# Fitting an antibody Fv to a PH domain-containing protein

The starting design is an antibody Fv that lays its CDR-H3 along a strand of a PH domain-containing protein from Pseudomonadota. All structures and binding outcomes here are computational predictions, not measurements.

Target: MAQVTELSKIRVPLGGQQIELQQIDHAEDGMSLLRIRIREGRRFTIFDIDPDTAQQWAQAMQHWADSQRRA

Starting design: VH: QVQLVQSGAEVKKPGSSVKVSCKASGGNISYLLISWVRQAPGQGLEWMGGILPALSILNYAQKFQGRVTITADESTSTAYMELSSLRSEDTAVYYCARARVSRNGNIWVLDPLMDIWGQGTTVTVSS VL: QSALTQPASVSASPGQSITISCTGTSSNIGAWDDVSWYQQHPGKAPKLLIFDVSKRPSGVSHRFSGSKSGNTASLTISGLQAEDEADYYCASLDTSERFVFGTGTKVTVL

Computed backbone of the complex, before any changes:
């Protein structure tokens, strides 16, 4: 079993979805993965991404959020 | 078609432990979400916890935290539930059940509904 | 973890309809539309009857229907038949990702 570390959990007010981030450590790989968990009622959607993909996605999200706050 | 076959009935003394097995056929235990549910005589169903090995998911009900250990042996396609410090109140039928899991590449969808059940294992705790 | 509250028993004659209530809290029944119902005949393992409040798995009779309002879910059995005599349990996955069952209802067909 891999080591799982909780990182963050946020709620989407509009739909009530829960978005959770976890760190996954597999002993044989050495590289940590970022697990994304999305809960919609009883359903969980789960996938893991590498650090470079996480960085790229985070930058896109930040850019979009900044564009919405500027008047 | 997944089938779950459980180990046979057990008689235990208070203070001891019991380990119930649940062998999955028609599927790989690594990719099954297996829950454990017990039912005391004349009582209702009580969820104890669950495991999904491939995603390293392991959850316990708060009531059993510290007394229950749920594991899986992927080489034998078998899940286990061990309950320690047994009391007479632990006399029950213990079920394993599979929840639906689907997978498309690296994306997993979990629907924790127990749609396939084992036959049950009777555990009797008596002095 | 608190069990969801159900009536201990309900009885009716063949052909009648019955409704079983299942009351929880805002952290389980009231949080999402994810209530499920299980049927258990004596000496048998439970069987999934209803999921997502009102949906039936393939092979479950249309005589079984479900609904929810606020923190209370309901299972209705119409056209009651002898084989419906069983125990019925509601369930929900709570906001802490723990599965919680109801206290159970024994249905007796008179």

Numbering runs sequentially along each chain, and residues without a chain label are the target's.

Heavy-chain W108 and L110 pair their backbones with I46 and F44, respectively. Heavy-chain L55 rests against R35 and I46, and heavy-chain S56 meets the target's N-terminus. Heavy-chain D111 and light-chain D52 form salt bridges with R42, while light-chain W32 and L93 lie against R39.

## 1. Heavy-chain 108 and light-chain 97

If W to M at heavy-chain position 108 and E to K at light-chain position 97 were made, binding would probably be compromised. The methionine keeps the backbone bond to I46. The lysine trades a salt bridge with R37 for one with E20, but sits near positively charged K9 and R37, which may outweigh the new pairing. The starting design remains the baseline.

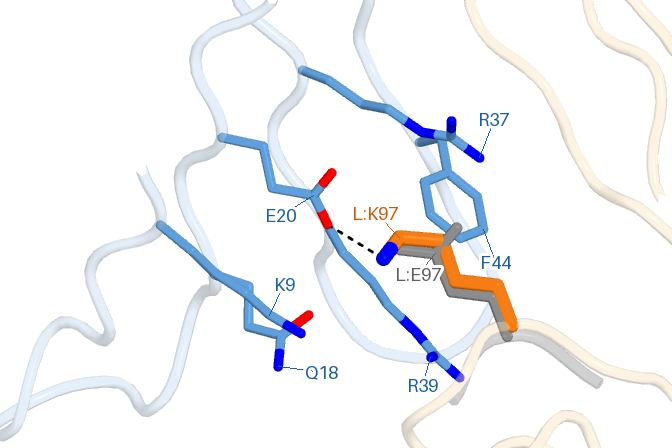
Light-chain E to K at position 97 near K9, E20 and R37, with the old side chain gray, the new one orange and target residues blue. These views use one predicted model apiece and draw its polar contacts as dashes; a bond that most other predictions lack is treated as absent in the text.

## 2. Heavy-chain 56 and light-chain 93

The predicted outcome of S to D at heavy-chain position 56 and L to G at light-chain position 93 is a loss of binding. The aspartate holds A2 but releases M1. Glycine gives up the leucine's contacts with R39 and F44, and heavy-chain P112 also leaves F44. Poorer burial of that ring is a plausible cost.

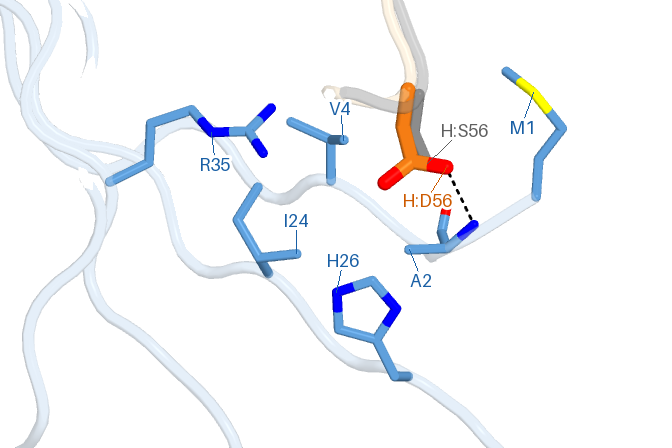
Heavy-chain S to D at position 56, beside M1 and A2.

## 3. Heavy-chain 109 and light-chain 99

Should the binder carry V to W at heavy-chain position 109 and F to W at light-chain position 99, its affinity is expected to rise. Heavy-chain W109 lies against T45, whereas the valine touched R43. Light-chain 99 makes no consistent contact either way, though light-chain L93 now reaches R42. Either substitution could be responsible, and both enter the baseline.

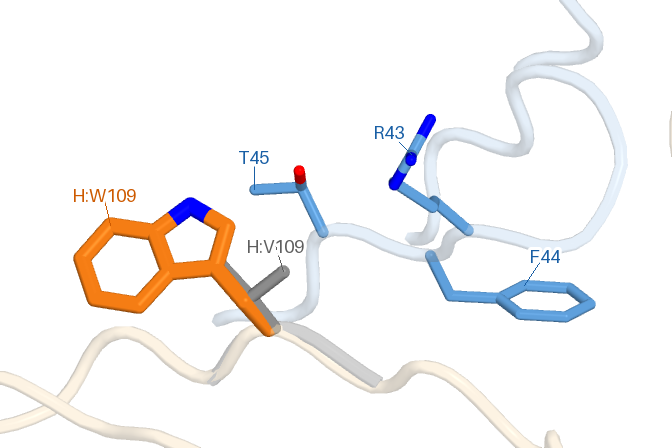
Heavy-chain V to W at position 109, with R43, F44 and T45.

## 4. Heavy-chain 113 and light-chain 32

Grafting L to P at heavy-chain position 113 and W to Y at light-chain position 32 onto the baseline greatly loosens its modelled grip. Proline loses R42, and tyrosine exchanges packing against R39 and G41 for a hydrogen bond to Q18. The backbone partner of I46 switches from heavy-chain W108 to heavy-chain N106, suggesting that proline pushes the loop out of register.

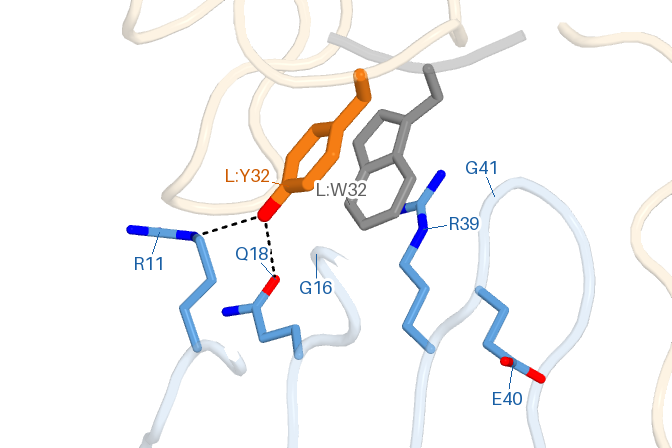
Light-chain W to Y at position 32, with Q18, R39 and G41.

## 5. Heavy-chain 58 and 110

Consider heavy-chain L to P at position 58 and L to I at position 110, which sharply worsen predicted binding. Isoleucine keeps the backbone bond to F44 but no longer packs against it. Proline loses only a glancing touch of M1, yet heavy-chain L55 and S56 lose their hydrogen bonds to R35 and A2, so it may distort CDR-H2.

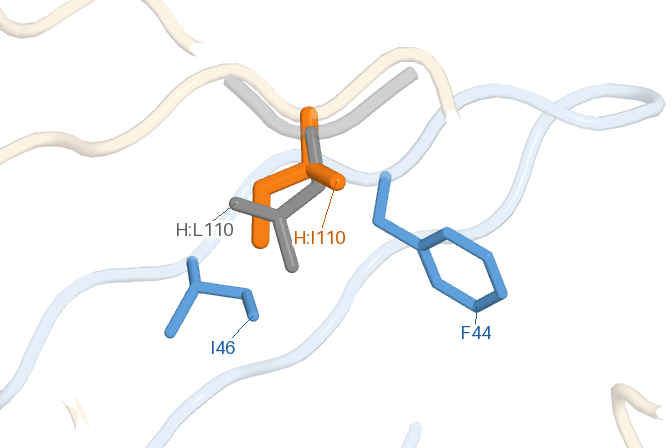
Heavy-chain L to I at position 110, with F44 and I46.

## 6. Heavy-chain 55 and 111

For heavy-chain L to A at position 55 and D to E at position 111, computed binding is much lower. Glutamate preserves the R42 salt bridge. Alanine keeps the backbone bond to R35 but cannot cover R35 and I46, and heavy-chain S56 loses N-terminal contacts. The missing leucine bulk looks the likelier cause.

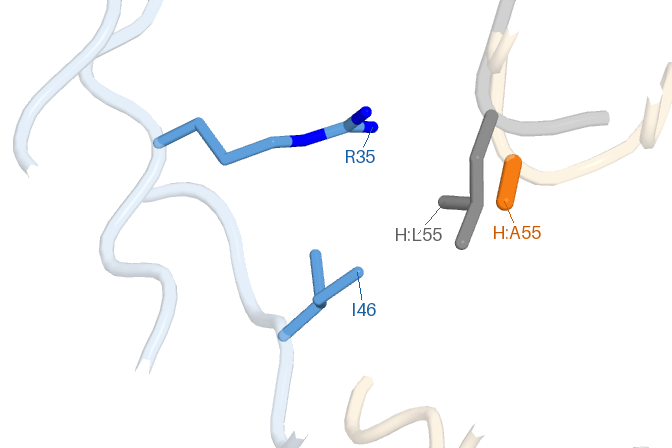
Heavy-chain L to A at position 55, with R35 and I46.

## 7. Heavy-chain 56 and light-chain 95

With S to Y at heavy-chain position 56 and T to S at light-chain position 95, binding would probably suffer. Tyrosine reaches I24 and H26 but sacrifices the M1 contact and the hydrogen bond to the A2 backbone, apparently a poor exchange. Light-chain 95 only grazes R39 in either form.

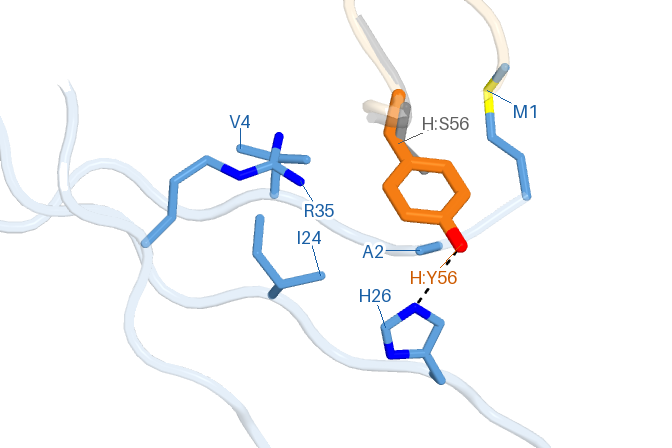
Heavy-chain S to Y at position 56, with A2, I24 and H26.

## 8. Light-chain 51 and 52

Light-chain F to Q at position 51 and D to Q at position 52 bring a predicted loss of binding. The first position stays marginal to R42. At the second, neutral glutamine touches R42 but cannot replace the aspartate's salt bridges with R42 and R43, which probably explains the decline.

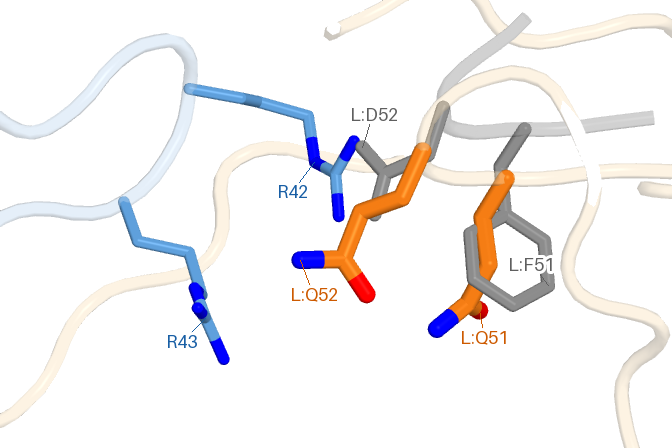
Light-chain F to Q at position 51 and D to Q at position 52, with R42 and R43.

## 9. Heavy-chain 109 and light-chain 32

Should the binder carry W to V at heavy-chain position 109 and W to Y at light-chain position 32, its predicted affinity holds about steady. Valine returns from T45 to R43. This time tyrosine keeps R39 and G41 and hydrogen-bonds to R11, which points toward proline as the problem in variant 4. The baseline retains both tryptophans.

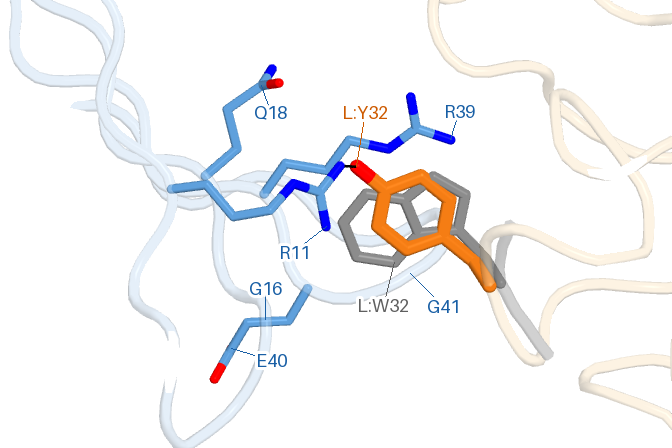
Light-chain W to Y at position 32, with R11, R39 and G41.

## 10. Heavy-chain 55 and light-chain 52

Adding L to W at heavy-chain position 55 and D to Y at light-chain position 52 severely weakens the modelled grip. Tryptophan still touches I46 but stops packing against R35, and tyrosine removes the salt bridges to R42 and R43. CDR-H3 slips again, with heavy-chain W108 now bonded to F44. Added bulk and lost charge could both contribute.

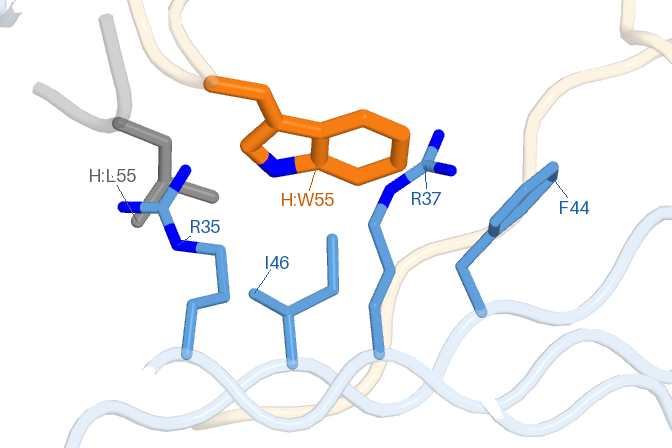
Heavy-chain L to W at position 55, with R35, R37, F44 and I46.

## 11. Heavy-chain 52 and 112

Take heavy-chain L to F at position 52 and P to Y at position 112, which improve predicted binding. Unlike proline, tyrosine has a backbone NH to donate, and it gains a backbone bond with R42 while still packing against R42 and F44. That is the likeliest benefit, since heavy-chain 52 has no persistent contact before or after. Both substitutions carry forward.

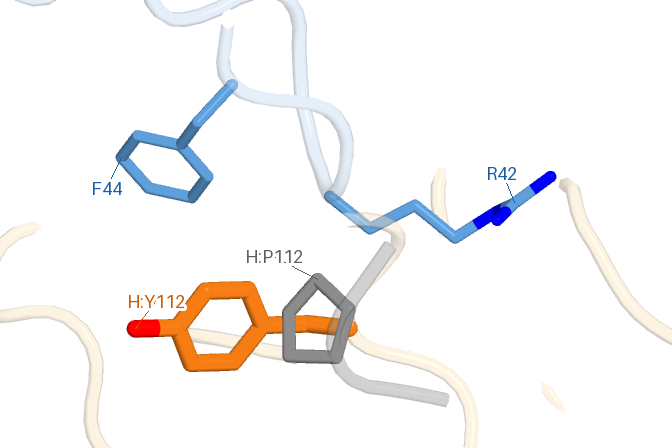
Heavy-chain P to Y at position 112, with R42 and F44.

## 12. Heavy-chain 32 and 99

For heavy-chain L to Q at position 32 and A to G at position 99, computed binding is higher. Neither position engages the target, so the effect is presumably indirect. Light-chain D34 gains a hydrogen bond to the R42 backbone and light-chain D52 a salt bridge with R43, although some packing against R42 and F44 disappears. Both substitutions join the baseline.

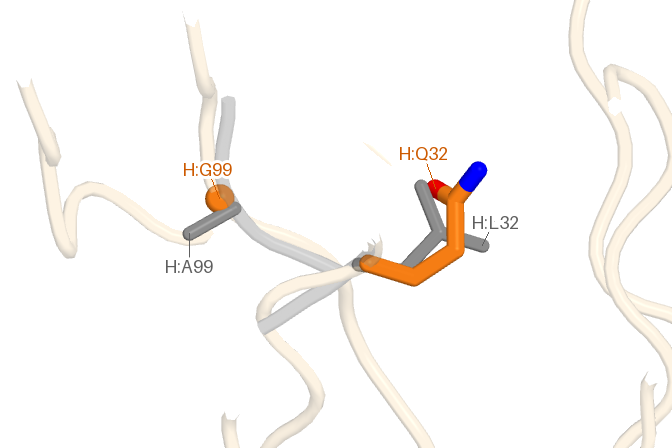
Heavy-chain L to Q at position 32 and A to G at position 99, with no target residue near enough to draw.

## 13. Heavy-chain 28 and 53

If heavy-chain N to S at position 28 and P to Q at position 53 were made, binding would probably be little affected. The first stays off the interface, and the second merely brushes M1 either way. Neither is kept.

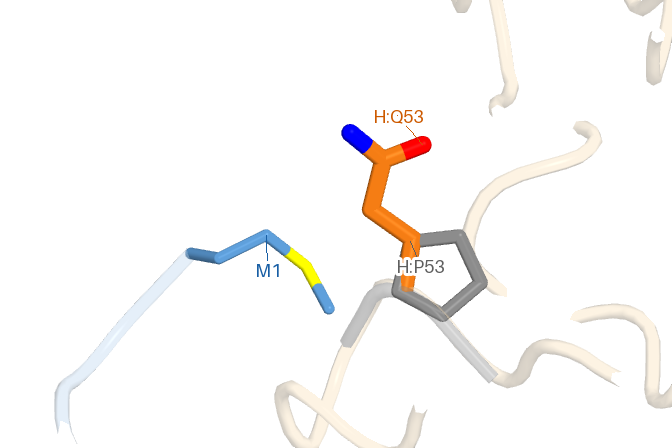
Heavy-chain P to Q at position 53, beside M1.

## 14. Heavy-chain 31 and 53

The expected outcome of heavy-chain Y to E at position 31 and P to Q at position 53 is no real change in binding. Glutamate, like the tyrosine, finds no lasting partner, and glutamine again just skims M1. The baseline stands.

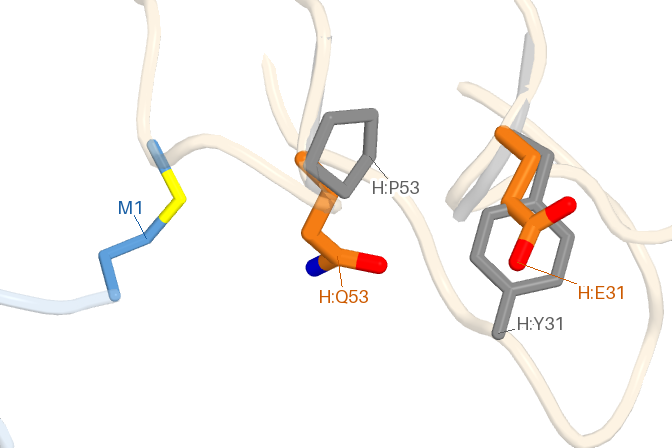
Heavy-chain Y to E at position 31 and P to Q at position 53, with M1.

## 15. Heavy-chain 108 and light-chain 51

Should the binder carry W to R at heavy-chain position 108 and F to L at light-chain position 51, its affinity is predicted to fall steeply. The backbone bond to I46 and the faint touch on R42 both survive, so the contacts do not explain this. Extra positive charge near an arginine-rich surface is one possibility.

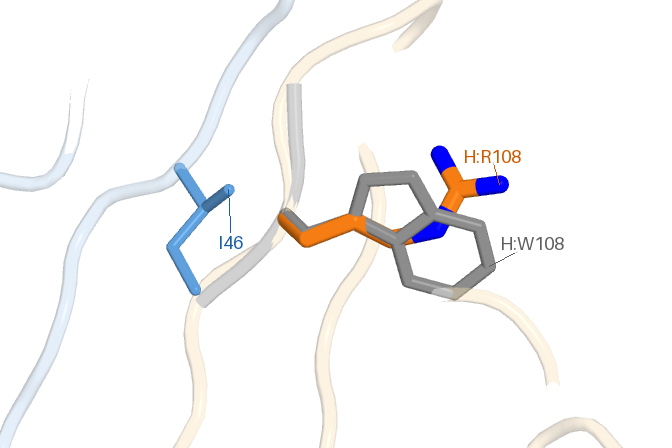
Heavy-chain W to R at position 108, beside I46.

## What this target wants from a binder

The best design is variant 12, with a confidently modelled interface and far better predicted binding than the start. It carries heavy-chain Q32, F52, G99, W109 and Y112, plus light-chain W99, which now rests against R42.

Final design: VH: QVQLVQSGAEVKKPGSSVKVSCKASGGNISYQLISWVRQAPGQGLEWMGGIFPALSILNYAQKFQGRVTITADESTSTAYMELSSLRSEDTAVYYCARGRVSRNGNIWWLDYLMDIWGQGTTVTVSS VL: QSALTQPASVSASPGQSITISCTGTSSNIGAWDDVSWYQQHPGKAPKLLIFDVSKRPSGVSHRFSGSKSGNTASLTISGLQAEDEADYYCASLDTSERWVFGTGTKVTVL

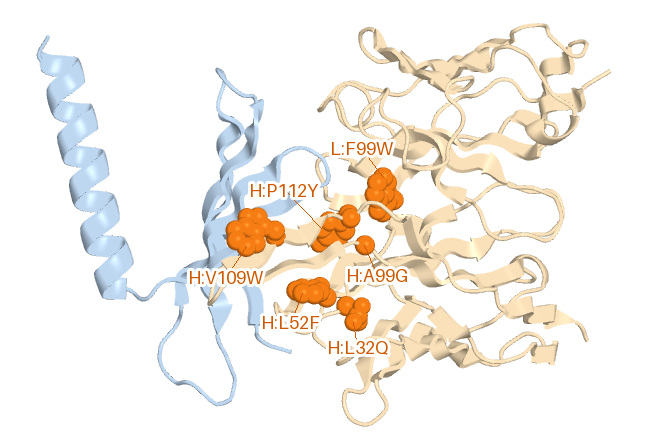
The final complex, with the target pale blue, the binder pale orange and side chains that differ from the start as orange spheres.

The predictions favor a CDR-H3 whose backbone pairs with I46, F44 and R42 through heavy-chain 108, 110 and 112, here tryptophan, leucine and tyrosine. They favor acidic residues at light-chain 52 and heavy-chain 111 facing R42 and R43, and at light-chain 97 facing R37. Leucine suits the packing at heavy-chain 55 and 113 and light-chain 93, serine suits heavy-chain 56, and an aromatic ring suits light-chain 32.

They disfavor proline at heavy-chain 58 or 113, much smaller or larger residues at heavy-chain 55, and lost acids or added positive charge at the interface. Because substitutions come in pairs throughout, each single-position preference remains an inference.